# Mutating a nanobody against UPF0235 protein DRN28_04125

The target, archaeal UPF0235 protein DRN28_04125: MGRVEVVVKPSGKRSAVTGYDPWRGAFRVEVRAPPVKGRANSEVEEILAELLLVRRASVRVVGGATSRHKVVEVEGLSDEEISSRLKRACGEY

The starting nanobody, numbered sequentially along its chain: QVQLQESGGGLVQAGGSLRLSCAASGRTFSTSSMGWFRQAPGKEREFVAAIIWLNGRTYDADSVKGRFAISRDNAKNTVYLQMNSLKPEDTAVYYCAAWTALIIDFDEDNADYWGQGTQVTVSS

Folding the sequences together gives this model.
């Protein structure tokens, strides 16, 4: 079970991974959901499931529930697989 | 920046097929998704289809599901829209769009680049 860290911008204009923040060691994720704890987390989980091609149920926010900096677990992928797929897609090379 | 050029539009009889192409040039490695919108006279522009470069996942509007298919050719930096079983209601200007963020909602207001459009006319 792999983990990835994200920094979330709530109440945004899109549902997207917008880049990588090397200072925080986390991917930037923009969500449309307001900064209400459960709703932003659900949208983060949906975004990552879609981009990583895993089932929605395989993705869970497990840390930082009340924080914009969150830890997400992904069933079936390693830490390195998650990070490399998202970095490549963000234009990291 | 990225430039998008559509081609393949034209006049076709109902029931017929067309394939639209959208060639991307410029700094295409920063484009994470591409897609198609259409606008009929007197109507709002509407989403048709999109593809995510990373994984090849495609998305279709319900109105075209089963009839249209989006695909890509990575070597040519080109997306295609195969349009089958065309109906007069499909008559519109078709626009290619591109997003630089890894977006899954394909909101037209968030598209970073647009083509000029290509006319598709379906006669009965």
């Amino acid at each position: 079970m792999g983990r990835v860290e994200v920094v979330v911008k709530p109440s945004g204009k899109r549902s997207a991974v917008t880049g990588y923040d090397p200072w925080r060691g986390a991917f930037r994720v923009e969500v449309r959901a307001p900064p209400v704890k459960g709703r932003a987390n659900s949208e983060v989980e949906e975004i990552l499931a879609e981009l990583l091609l895993v089932r929605r149920a395989s993705v869970r926010v497990v840390g930082g529930a009340t924080s914009r900096h969150k830890v997400v677990e992904v069933e079936g992928l390693s830490d390195e697989e998650i990070s490399s797929r998202l970095k490549r897609a963000c234009g990291e090379y | 920046q990225v430039q998008l050029q559509e081609s393949g539009g034209g006049l076709v009889q109902a029931g017929g097929s067309l394939r639209l192409s959208c060639a991307a040039s410029g700094r295409t490695f920063s484009t994470s998704s591409m897609g198609w919108f259409r606008q009929a006279p007197g109507k709002e522009r509407e989403f048709v289809a999109a593809i995510i470069w990373l994984n090849g996942r495609t998305y279709d509007a319900d109105s075209v599901k089963g009839r249209f298919a989006i695909s890509r050719d990575n070597a040519k930096n080109t997306v295609y829209l195969q349009m089958n079983s065309l109906k007069p209601e499909d008559t519109a200007v078709y626009y290619c769009a591109a997003w630089t963020a890894l977006i899954i909602d394909f909101d037209e207001d968030n598209a970073d680049y647009w083509g000029q459009g290509t006319q598709v006319t379906v006669s009965s």

Every structure and binding outcome here is computed, not measured.

## Mutant 1: L102G

Problem: What is L102G, in CDR3 of the starting nanobody, likely to do to binding?

Solution: Likely enhance it greatly. L102 rests against target V17, L51 and A89; glycine gives up that packing but keeps the backbone hydrogen bond to V17. Binder F29 gains a backbone hydrogen bond to target Y93, and binder L54 shifts from target A89 to R88. Removing the side chain may relieve crowding. This mutant becomes the parent, the design on which further mutations are made and judged.

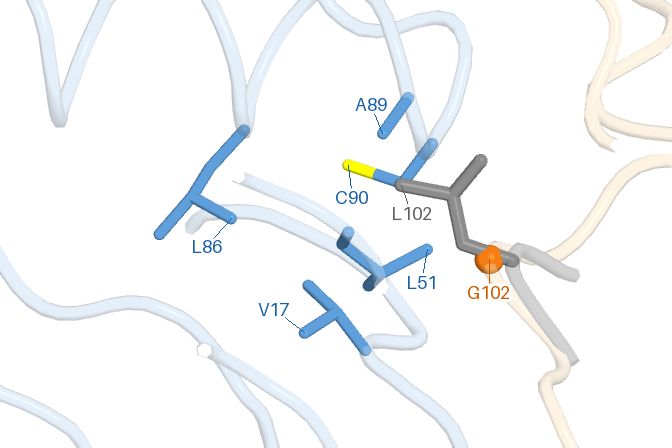
L102G near target V17, L51, L86, A89 and C90, with the old side chain gray, the new residue orange and target residues blue. These views use one predicted model apiece and draw its polar contacts as dashes; the text goes by what most predictions agree on, which may be fewer bonds.

## Mutant 2: I52H

Problem: Does I52H, in CDR2, weaken or strengthen the binder's grip?

Solution: It sharply weakens the predicted grip. I52 only grazes target E50 and L51, yet with histidine the binder cannot be placed reliably. Such light contacts do not explain the loss. The parent stays.

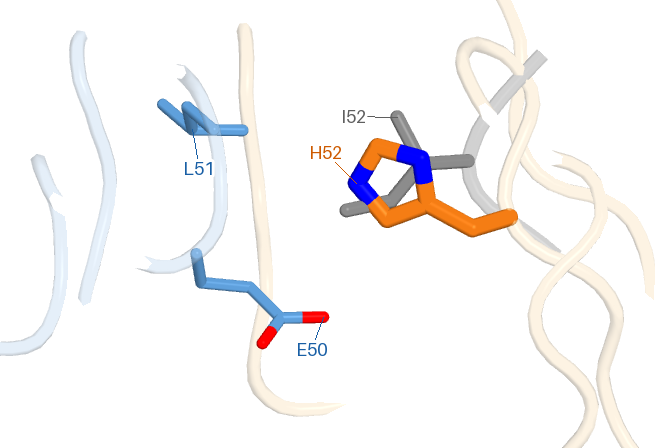
I52H beside target E50 and L51.

## Mutant 3: A101V

Problem: If the binder carried A101V in CDR3, would binding get stronger?

Solution: No, predicted binding stays about the same. Alanine brushes target R14, V17, T18 and A89, while the larger valine settles against T18 without clear benefit. The parent is unchanged.

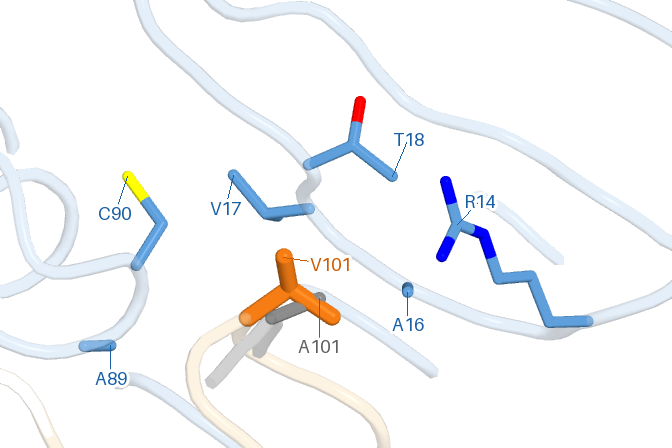
A101V among target R14, A16, V17, T18, A89 and C90.

## Mutant 4: L54F+A101V

Problem: Does L54F+A101V bind better or worse than the parent?

Solution: Better; predicted binding improves. In CDR2, leucine meets only target R88, whereas phenylalanine spreads across R85, R88 and A89. V101 again meets target T18. Since A101V alone changes little, the broad aromatic ring probably drives the gain, perhaps with valine's help. Both mutations carry forward.

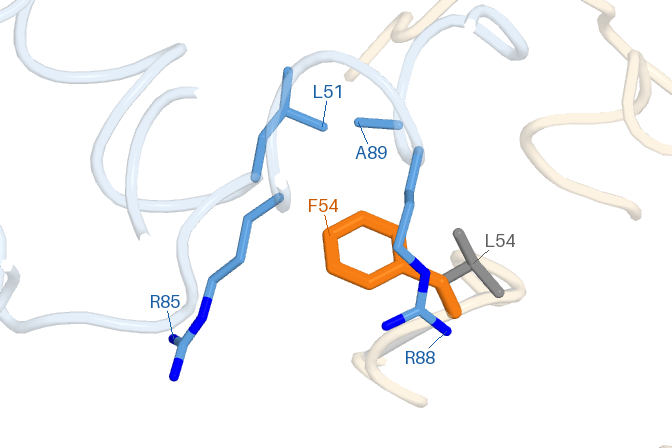
L54F beside target L51, R85, R88 and A89.

## Mutant 5: N55L+I103S

Problem: How would N55L+I103S change engagement with the target?

Solution: It weakens modelled engagement. N55 in CDR2 hydrogen-bonds to the backbone of target E50 and L51; leucine can only lean on L51. In CDR3, serine gives up I103's packing against target R14 and A16. Either loss could matter, and neither mutation is kept.

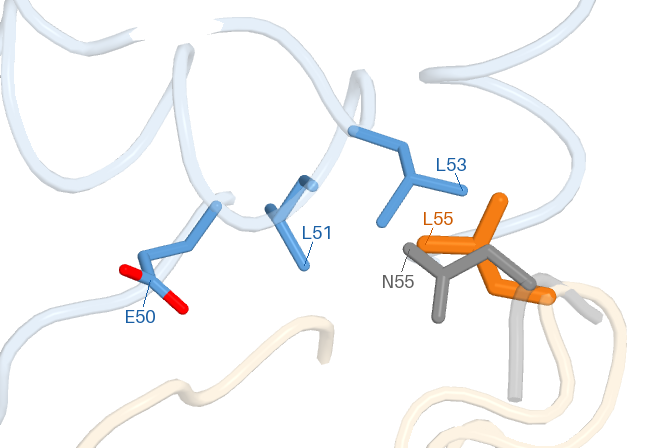
N55L beside target E50, L51 and L53.

## Mutant 6: T100W

Problem: If T100W is introduced into CDR3, does binding go down?

Solution: Yes, predicted binding drops. Threonine skims target C90, and tryptophan finds no lasting partner. Its bulk might disturb the loop, though the contacts show no clear cause. The parent keeps T100.

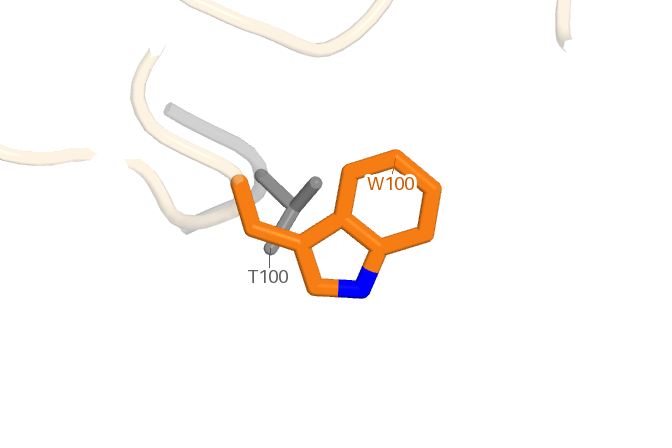
T100W, with no target residue near enough to draw.

## Mutant 7: G102Y

Problem: What is G102Y likely to do to binding?

Solution: Likely diminish it severely. G102 pairs its backbone with target V17, but the tyrosine mutant has no dependable modelled placement. Glycine outperforms both leucine and tyrosine, suggesting that this close backbone approach leaves little room for bulk. Glycine stays.

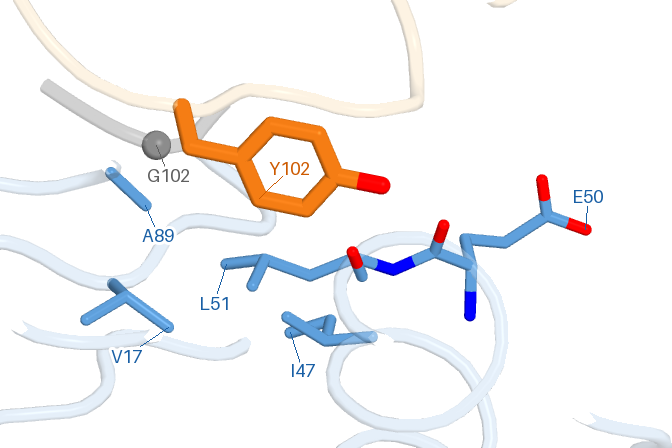
G102Y among target V17, I47, E50, L51 and A89.

## Mutant 8: T31V+I52H

Problem: Does T31V+I52H weaken or strengthen the grip?

Solution: It strengthens the predicted grip. Position 31 in CDR1 has no stable target contact before or after, and H52 only grazes target L51. Elsewhere, F54 gains packing with target L51, and V101 with target R14 and A16.

I52H alone fares badly in mutant 2, so its effect apparently depends on T31V, the intervening L54F+A101V, or both. This mutant becomes the parent.

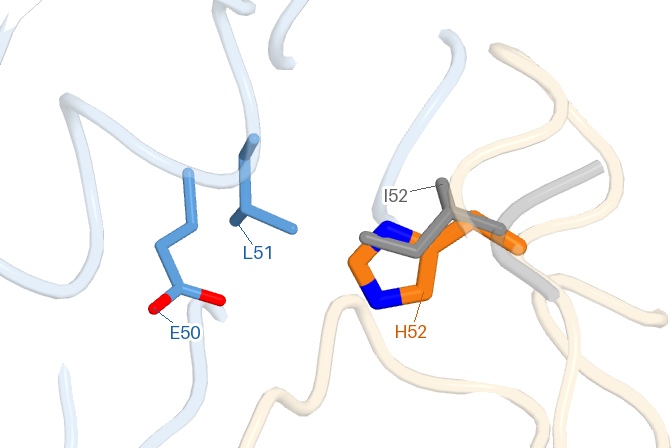
I52H near target E50 and L51.

## Mutant 9: Y59Q

Problem: If the binder carried Y59Q in CDR2, would binding get stronger?

Solution: No, it is expected to stay about the same. Glutamine preserves tyrosine's hydrogen bond to target E50. Binder H52 and N55 gain hydrogen bonds to that glutamate, but R57 loses its salt bridge to it and V101 loses some packing. These changes may cancel. The parent keeps Y59.

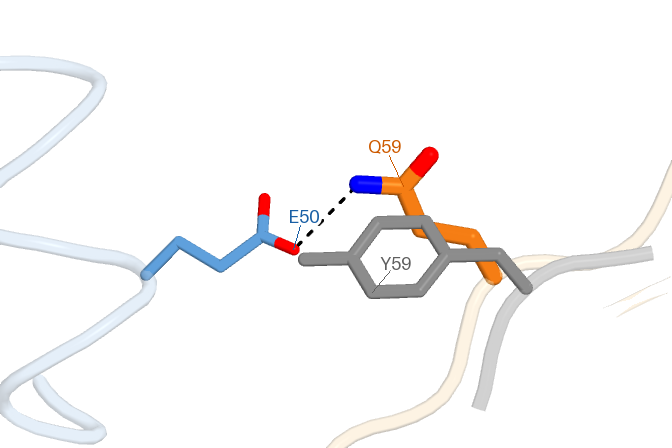
Y59Q beside target E50.

## Mutant 10: F54W+I104S

Problem: Does F54W+I104S bind better or worse than the parent?

Solution: Far worse; predicted binding drops steeply. Tryptophan keeps F54's packing partners and adds a backbone hydrogen bond to target R88. In CDR3, serine retains I104's backbone pairing with target S15 but loses the helix residues E46 and L51. Lost hydrophobic bulk at 104 is a plausible cause, although the pair does not isolate it. Neither is kept.

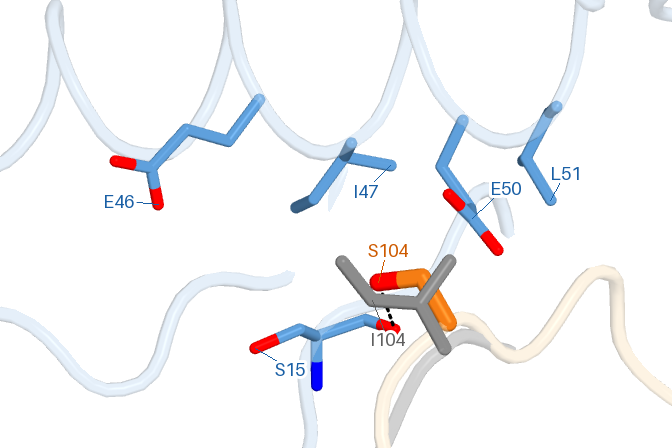
I104S among target S15, E46, I47, E50 and L51.

## Mutant 11: I103F+D107E

Problem: How would I103F+D107E, both in CDR3, change engagement?

Solution: It greatly weakens modelled engagement. F103 still lies against target R14 and A16, and E107 keeps the salt bridge to target R32. However, binder F54 loses packing with target L51 and A89, and V101 with target R14. The larger side chains may shift the binder, but neither can be singled out. The parent stays.

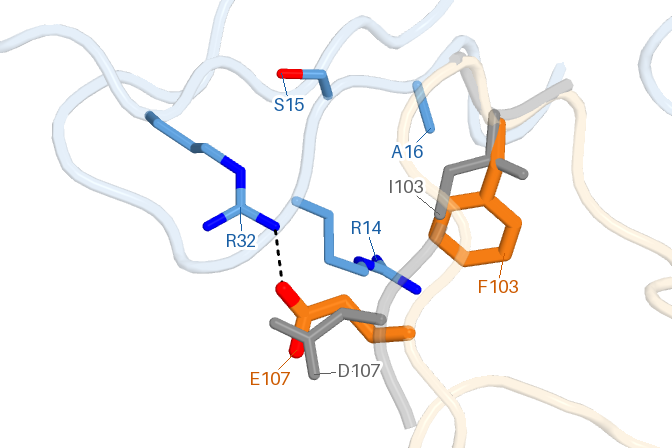
I103F+D107E near target R14, S15, A16 and R32.

## Mutant 12: N110L

Problem: If N110L is introduced into CDR3, does binding go down?

Solution: Yes, predicted binding falls sharply. Asparagine rests on target R14, and leucine reaches K13 as well, but binder N55, V101 and I103 each lose some packing. A polar side chain may better suit this positively charged target loop. N110 remains.

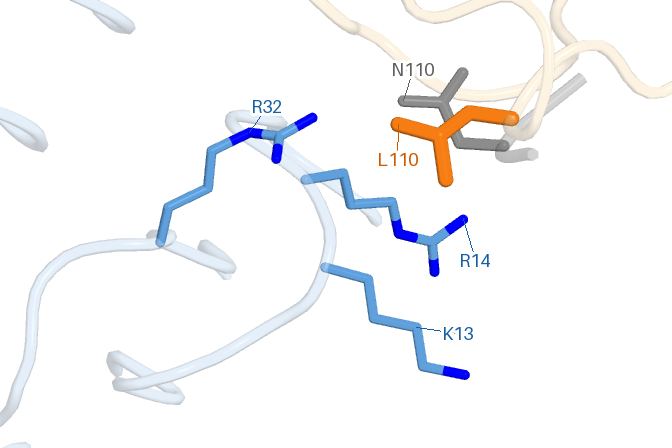
N110L near target K13, R14 and R32.

## Mutant 13: F54V+D105Q

Problem: What is F54V+D105Q likely to do to binding?

Solution: Likely diminish it greatly. Valine keeps F54's contact with target R88 but no longer reaches L51 or A89. In CDR3, neutral glutamine replaces D105's salt bridge to target R32 with a hydrogen bond. Binder G102 also loses a backbone hydrogen bond to target A89. Lost bulk and lost charge could each contribute, and neither mutation carries forward.

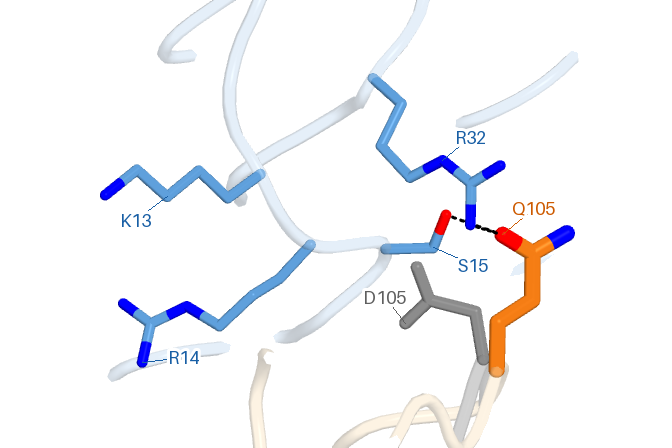
D105Q beside target K13, R14, S15 and R32.

## Mutant 14: W53L

Problem: Does W53L, in CDR2, weaken or strengthen the grip?

Solution: It strengthens the predicted grip. Neither residue at binder position 53 touches the target consistently, although Y59 gains packing against target E50. The effect seems indirect, perhaps because a smaller side chain lets CDR2 settle differently. W53L joins the parent.

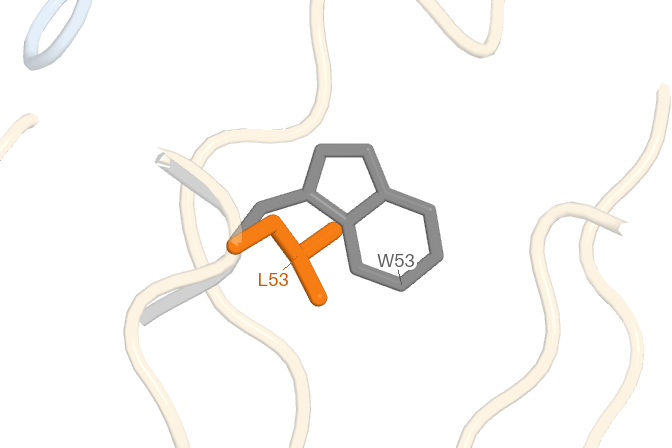
W53L, with no target residue close enough to show.

## Mutant 15: S32G+I104L

Problem: If the binder carried S32G+I104L, would binding get stronger?

Solution: No, it is predicted to weaken severely. In CDR1, glycine lacks the hydroxyl with which S32 hydrogen-bonds to the backbone of target A89. L104 keeps the backbone pairing with target S15 but loses E46 and L51. Both changes could hurt, and the parent stays.

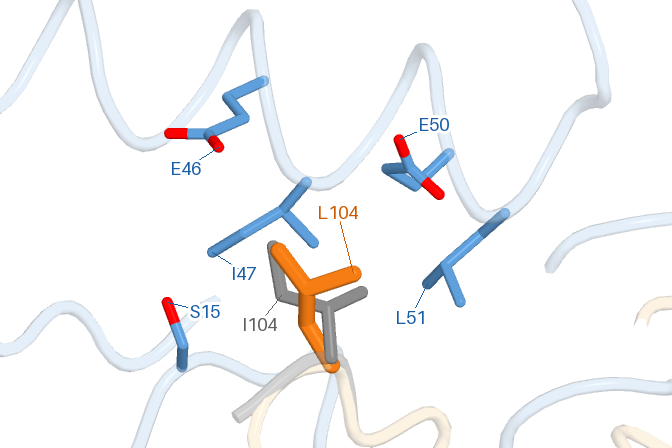
I104L among target S15, E46, I47, E50 and L51.

## Mutant 16: I104L

Problem: Does I104L alone bind better or worse than the parent?

Solution: Far worse; predicted binding drops even with S32 intact. Leucine loses target L51, while binder R57 and Y59 lose packing with target E50, and I103 with target A16. Leucine and isoleucine are the same size, so branching shape probably matters against this helix. I104 stays.

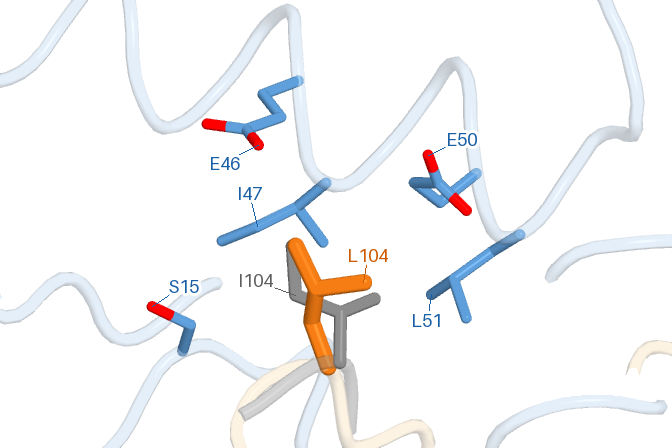
I104L near target S15, E46, I47, E50 and L51.

## T31V+I52H+W53L+L54F+A101V+L102G

Mutant 14 is the best design overall, with a confidently modelled interface and far better predicted binding than the start.

Its sequence: QVQLQESGGGLVQAGGSLRLSCAASGRTFSVSSMGWFRQAPGKEREFVAAIHLFNGRTYDADSVKGRFAISRDNAKNTVYLQMNSLKPEDTAVYYCAAWTVGIIDFDEDNADYWGQGTQVTVSS

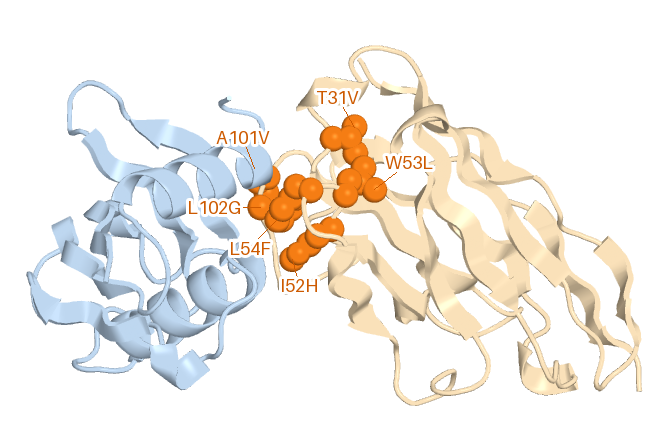
The whole final complex, with the target pale blue, the binder pale orange and side chains that differ from the start as orange spheres.

## What this target wants from a binder

The predictions favor a CDR3 that lies backbone to backbone with the target: glycine at 102 pairs with target V17 and A89, and isoleucine at 104 pairs with target S15 while fitting against the helix from E46 to L51. Nonpolar V101 and I103 cover target R14 and A16, and acidic D105 and D107 meet target R32.

In CDR2, they favor an aromatic side chain at 54 against target L51, R88 and A89, with polar N55, R57 and Y59 around target E50; glutamine serves about equally at 59. Binder S32 adds a hydrogen bond to the backbone of target A89. W53L and the pair T31V+I52H appear to help indirectly, though H52 depends on its context.

The predictions argue against bulk at binder positions 100 and 102, and against leucine at 104 or 110. Less certainly, since these come only in pairs, they discourage serine at 103 or 104, valine at 54, enlarging 103 and 107, and removing N55's hydrogen bonds or D105's charge.